Engineer: The surface in question is a patch on the SMI1-KNR4 cell-wall protein from Lentzea, made of a helix, a strand and nearby loops, and a 76-residue minibinder covers it.

The target sequence: MDLVDTWRALLGDVGKPAPQVDWAAVEAELGTALPADYRVLAENYPGLDIGQFLSVFHPVSSGPDEFSLREFAEQTLGNLRKLREDVPGLIPHPLHPEPGGVLPWGVTDNNDFLCWLRKGEPDEWPVVVTSVHEWWVHEGNMQSFLVGVLKREIVCPLFPDDFPDEDVVVESV

The starting binder: KIKLDEFFLIVKYFSSLSITREEFEEIVEKLAKDGLINLSEDKYVSKSPPPLKESEEKIEEMDDLEYEVYLFAQYL

Here is the predicted structure of the unmutated complex.
């Protein structure tokens, strides 16, 4: 099953079209190429709210009060840099744009941050989940992480036991 | 569990609300006294068991800043 078919099977129809994305501009602003699974997601879906719990940011914000991927990543990285300055050693990974740095793309209502770990080529980047005091690596790409979590095939130890519900609802932001 | 100093910095940098160290300490001590979080003698914070029915009234009475700190503590 290709990338788009996997996303459609997982996420369904959210009733709102994806905004058009200028990938050259997005990747230039972020300072990195992005993985194909995310690009296919963003070409077919707007920003997402999964199970009223897990938000996936889109390169184009849904409105002036909503973060784009870049705005979310910059705020989260800025906060992580301030924390690293005050508590050396708390953060076990580099921070984008540093080589091999984490690059945030999502957040939960519990303030778990979902990031790419920029190890290797973009399509091979694993996912890191962090509550900042706890850090966990999914050894797979973003699509495999979301499929695994939403189908209860993997367990993210930072997530509550009741996520996802059996009939998880996916909504546009 | 997390050291109190580290928990303060996480709340300070990741909350949408401004909090001073003084306000934070007062809130944490109140929450611990009320059994809504655990604070050890050596200043580690951890989440408490699900609140009792009496504790639900205390949660309802929290101002925004107390509630924010309480929420951060529930996901420790």
């Amino acid at each position: 099953m290709d990338l788009v078919d996997t996303w459609r099977a997982l996420l369904g129809d959210v009733g709102k079209p994806a905004p058009q994305v200028d990938w050259a501009a997005v990747e230039a602003e972020l300072g990195t190429a992005l993985p194909a699974d995310y690009r296919v997601l963003a070409e077919n879906y707007p920003g997402l709210d999964i199970g009223q719990f897990l938000s996936v940011f889109h390169p184009v914000s849904s409105g002036p009060d909503e973060f784009s991927l870049r705005e979310f990543a910059e705020q989260t990285l800025g906060n992580l840099r301030k924390l690293r300055e005050d508590v050396p050693g708390l953060i076990p990974h580099p921070l984008h744009p540093e080589p091999g740095g984490v690059l945030p793309w999502g957040v939960t209502d519990n303030n778990d941050f979902l990031c790419w770990l920029r190890k290797g080529e973009p399509d091979e980047w694993p996912v890191v989940v962090t509550s900042v005091h706890e850090w966990w690596v999914h050894e797979g790409n973003m699509q495999s992480f979301l499929v695994g979590v939403l189908k209860r095939e993997i367990v993210c130890p930072l997530f509550p036991d009741d996520f996802p519900d059996e009939d998880v609802v996916v909504e546009s932001v | 569990k997390i050291k109190l100093d580290e928990f303060f910095l996480i709340v300070k940098y990741f909350s949408s609300l401004s909090i001073t160290r003084e306000e934070f300490e007062e809130i944490v001590e109140k929450l611990a006294k009320d059994g809504l979080i655990n604070l050890s003698e050596d200043k580690y914070v951890s989440k408490s068991p699900p609140p009792l029915k009496e504790s639900e009234e205390k949660i309802e009475e929290m101002d925004d800043l107390e509630y924010e700190v309480y929420l951060f503590a529930q996901y420790l």

How do they meet?

Analyst: Every structure and binding effect I describe is computed, not measured. On binder helix 1, Y13 lies against target K82 and L83, hydrogen bonds to target D86 and has a backbone hydrogen bond with target N79. Binder F14 rests on target N79, L80, F113 and V132. From helix 4, binder Y75 hydrogen bonds to target N110.

Engineer: What's the binding outcome of I10L, Y13L and L76A in the binder?

Analyst: A large predicted reduction, with no reliable placement on the target. Leucine cannot make tyrosine's hydrogen bond to target D86, which may matter, but the three replacements can't be separated.

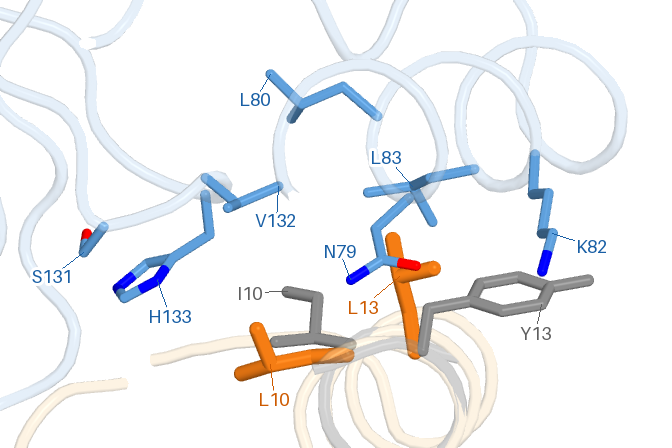
Y13L and I10L overlaid on the earlier pose near target N79, L83 and V132, with old side chains gray, new ones orange and target residues blue. The close-ups each come from a single predicted structure, whose polar contacts are dashed; only those that persist from model to model count as bonds in the text.

Engineer: Do Y13Q and Y75Q do anything to binding at all?

Analyst: Yes, they're predicted to weaken it. Binder Q13 hydrogen bonds to target N79 but gives up target L83 and D86. Binder Q75 touches target N110 and S131, without the old hydrogen bond. Losing the broad rings plausibly costs packing too.

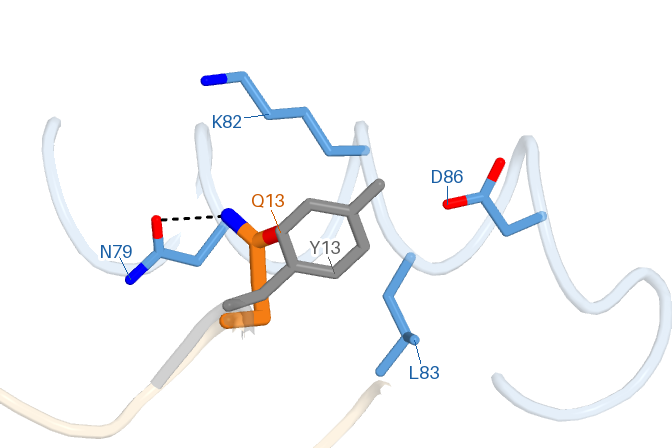
Y13Q with target N79, K82, L83 and D86.

Engineer: Would a mutant with E6F and Y13W hurt the binder's grip?

Analyst: Yes, modelled binding falls sharply. Binder E6 originally touches target V87, but the mutant has no trustworthy pose to compare. The larger rings may simply not fit.

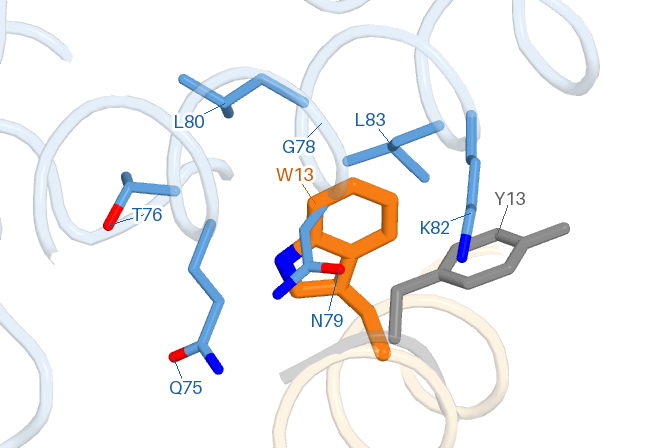
Y13W overlaid on the earlier pose, near target N79, L80, K82 and L83.

Engineer: Suppose someone swaps in I2V, E6D and Y13W. Is that an upgrade?

Analyst: No, a large predicted downgrade, again without a dependable pose. The side chains touching target H133 and V87 get shorter. Tryptophan at 13 is shared with the previous mutant, so it is suspect, though not isolated.

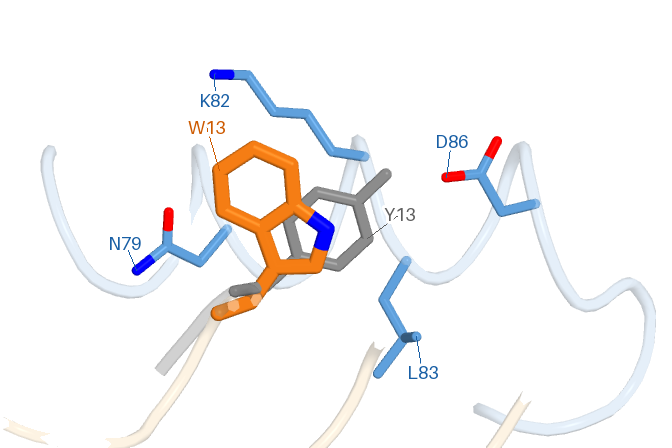
Y13W with target N79, K82, L83 and D86.

Engineer: What comes of I10V, Y13S and L76H?

Analyst: A steep reduction in expected binding, with the placement unresolved. Serine has a hydroxyl, but is probably too short to reach target D86 or cover target L83 as tyrosine does. The starting design remains the running best.

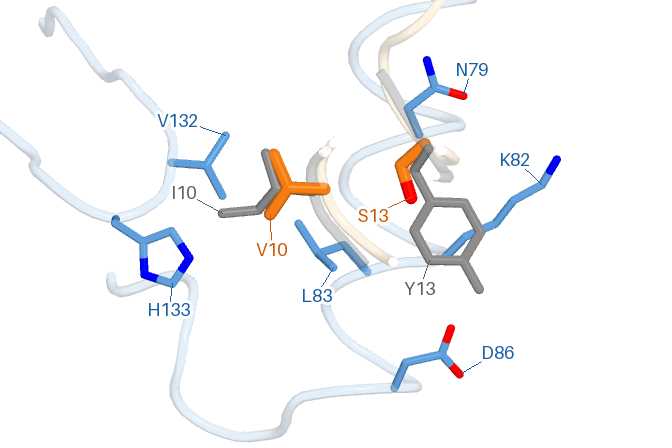
Y13S and I10V near target N79, L83, D86, V132 and H133.

Engineer: Do Q74K and Y75N affect binding at all?

Analyst: Yes, they strengthen it in the prediction, and this mutant becomes the running best. Where tyrosine engages only target N110, binder N75 hydrogen bonds to that residue's backbone and to target D112, and touches target S131. A compact amide, both donor and acceptor, seems to suit this polar spot. Binder K74 newly grazes target N110 and may contribute.

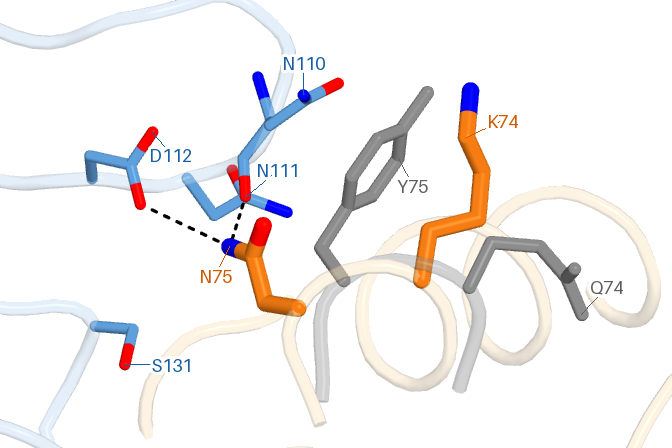
Y75N and Q74K with target N110, N111, D112 and S131.

Engineer: Would adding I37V and L71N hurt the grip?

Analyst: No, it's predicted to improve, and both carry forward. Binder L71 only brushes target D109, N110 and N111, whereas asparagine hydrogen bonds to the backbone of D109, plausibly a better match for that polar stretch. Binder position 37, in a strand, makes no lasting contact either way.

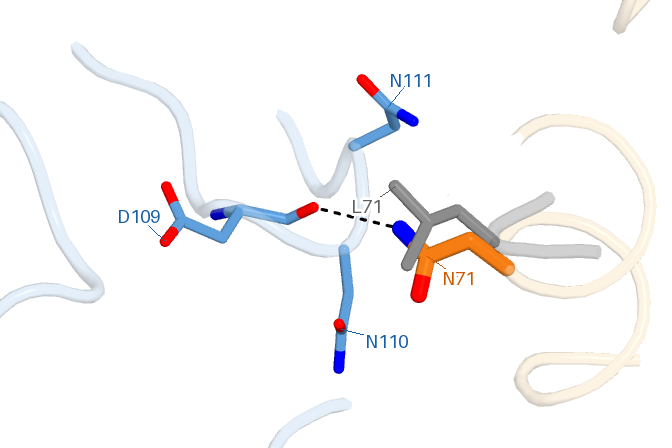
L71N with target D109, N110 and N111.

Engineer: Suppose I2H and F14I go in. An upgrade?

Analyst: No, a computed downgrade. Binder H2 sits more fully against target H133. Binder I14 keeps target F113 and V132 but trades target N79 and L80 for L83 and N111. The shorter, branched side chain may fill this largely hydrophobic site less well.

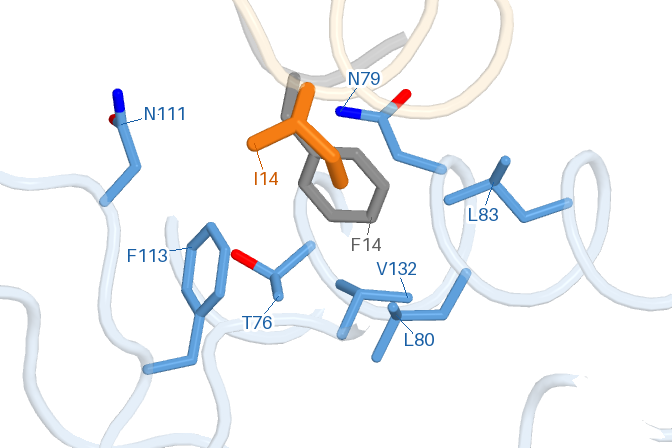
F14I among target N79, L80, L83, N111, F113 and V132.

Engineer: What's the outcome of F14P, N71L and L76S?

Analyst: A large reduction in predicted binding, and no credible pose. Proline probably disturbs helix 1 as well as removing the ring. The other replacements remove side chains that bond to target D109 and, in the running best, touch target H133.

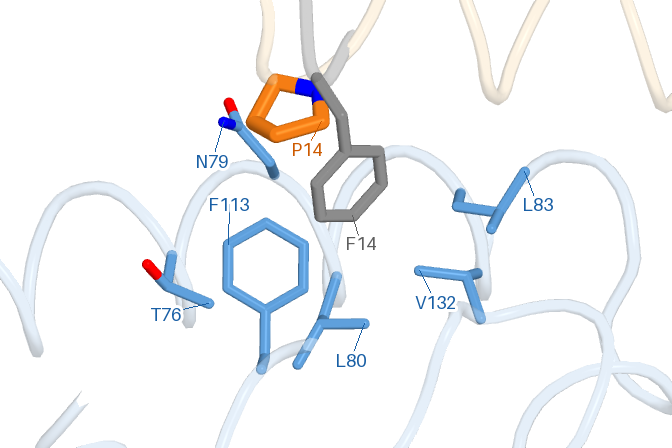
F14P overlaid on the earlier pose, near target N79, L80, F113 and V132.

Engineer: Do E6L, M62Y and A73S do anything?

Analyst: Yes, modelled binding strengthens, and all three join the running best. Binder position 6 moves from target V87 to L90, and leucine plausibly suits that greasy loop better than a carboxylate. Positions 62 and 73 stay off the interface, though indirect effects are possible. Other contacts shift: binder K74 settles against target N110, for instance, while binder N71 loses its bond to target D109.

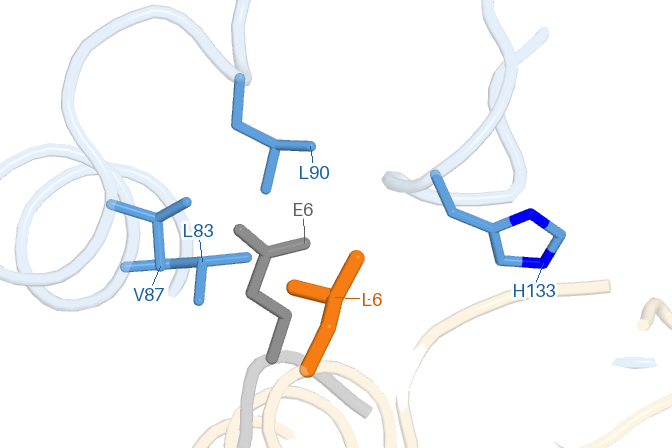
E6L with target L83, V87, L90 and H133.

Engineer: Would K1G, F14M and L17K loosen the grip?

Analyst: No, they're expected to tighten it, giving a new running best. Binder M14 keeps target N79, L80 and F113, exchanging target V132 for L83. Flexible, unbranched methionine may reach where isoleucine doesn't. Binder loop positions 1 and 17 have no stable contact before or after, but methionine can't take sole credit.

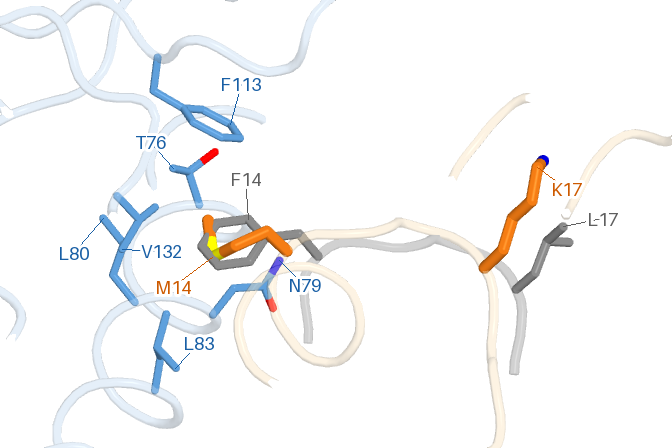
F14M and L17K with target N79, L80, L83, F113 and V132.

Engineer: Suppose someone swaps in K53E and E68Q. Would that be an upgrade?

Analyst: No, the prediction is more of a wash. Neither position holds a contact with the target before or after, and the running best stays unchanged.

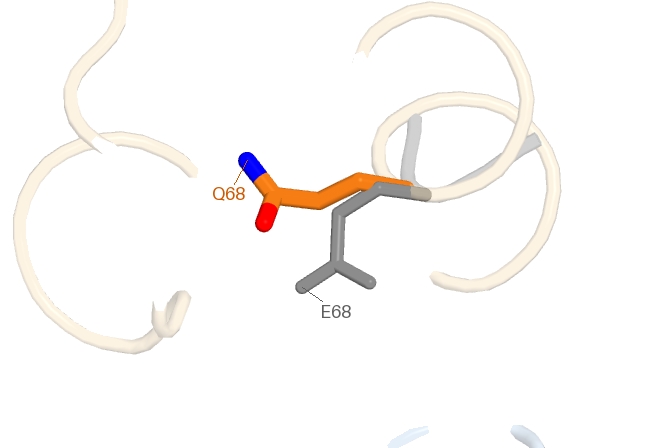
E68Q, with no target residue near enough to draw.

Engineer: What's the binding outcome of L6V, N71Q and N75K?

Analyst: A large predicted reduction. Binder V6 keeps target L90 and adds V87, binder Q71 bonds to target N110, and binder K75 forms a salt bridge with target D112 and bonds to the backbone of target L158. But asparagine's side-chain hydrogen bonds, to the target N110 backbone and by now to target H133, disappear. That network may be worth more than the gains.

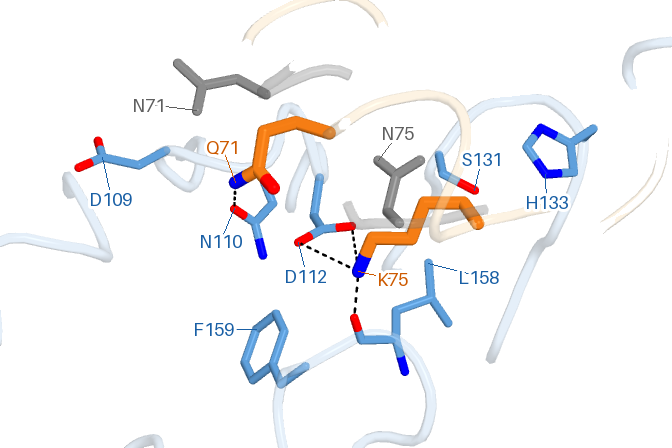
N75K and N71Q near target N110, D112, S131, H133 and L158.

Engineer: Do I10T, F72L and N75T change binding at all?

Analyst: Yes, computed binding weakens greatly. Binder T10 gains a hydrogen bond to target H133 but loses isoleucine's contact with target V132. Position 72 still touches target N111. Binder T75 retains only target S131, suggesting that threonine can't reproduce the amide's bonding.

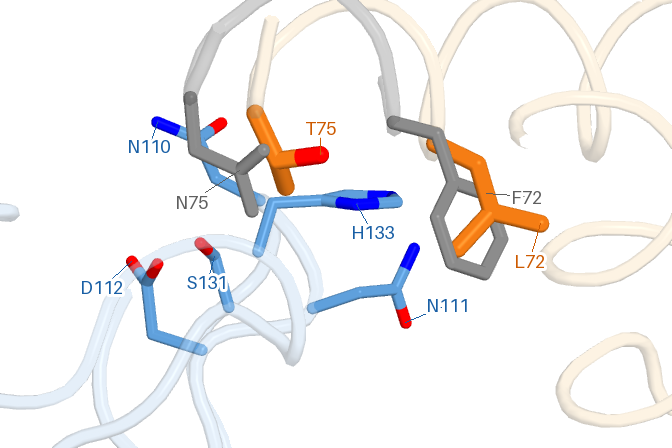
N75T and F72L with target N110, N111, D112, S131 and H133.

Engineer: Would L9A, I10N and K74M hurt the grip?

Analyst: Yes, it's predicted to weaken severely. Binder positions 9 and 74 keep similar contacts. Binder N10 bonds to the backbone of target S131 but leaves target V132 and H133, and binder N75 loses its bond to target D112. The new polar contact apparently doesn't repay those losses.

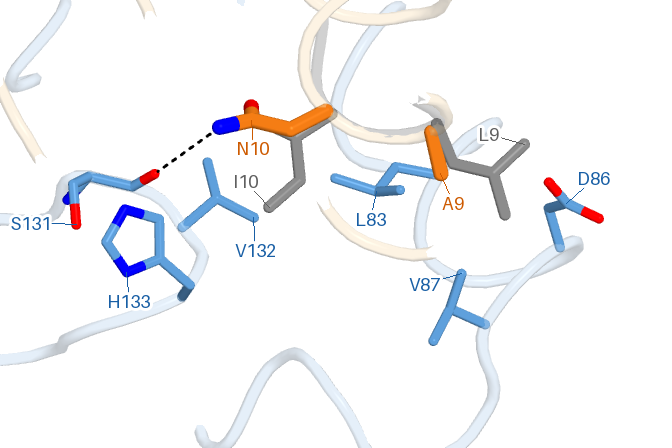
I10N and L9A near target L83, D86, S131, V132 and H133.

Engineer: Which design comes out best overall?

Analyst: The one carrying K1G, E6L, F14M, L17K, I37V, M62Y, L71N, A73S, Q74K and Y75N. Its predicted binding is far better than the starting design's, and its interface is modelled with confidence.

Its sequence: GIKLDLFFLIVKYMSSKSITREEFEEIVEKLAKDGLVNLSEDKYVSKSPPPLKESEEKIEEYDDLEYEVYNFSKNL

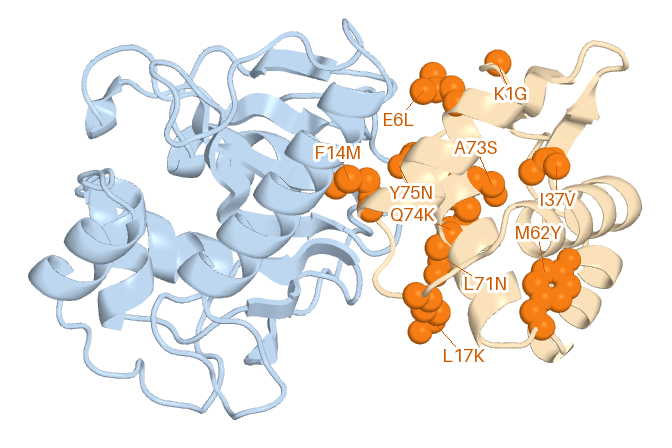
The whole final complex, target pale blue and binder pale orange, with side chains that differ from the start as orange spheres.

Engineer: What does this target want from a binder?

Analyst: The replacements come in groups, so individual preferences are inferences. On binder helix 1, the predictions favor leucine at 6 against target L90, isoleucine at 10 against target V132 and H133, and a long hydrophobic side chain such as methionine at 14 against target L80, L83 and F113. Tyrosine at 13 both covers the target helix and bonds to target D86.

On helix 4, they favor asparagine at 75, hydrogen bonding to target N110, D112 and H133, with binder F72 and K74 resting on target N111 and N110. Binder I2 and L76 add contacts to target H133.

They disfavor mutants that replace Y13 or I10, put proline or isoleucine at 14, or exchange N75 for lysine or threonine, even when a new hydrogen bond or salt bridge appears.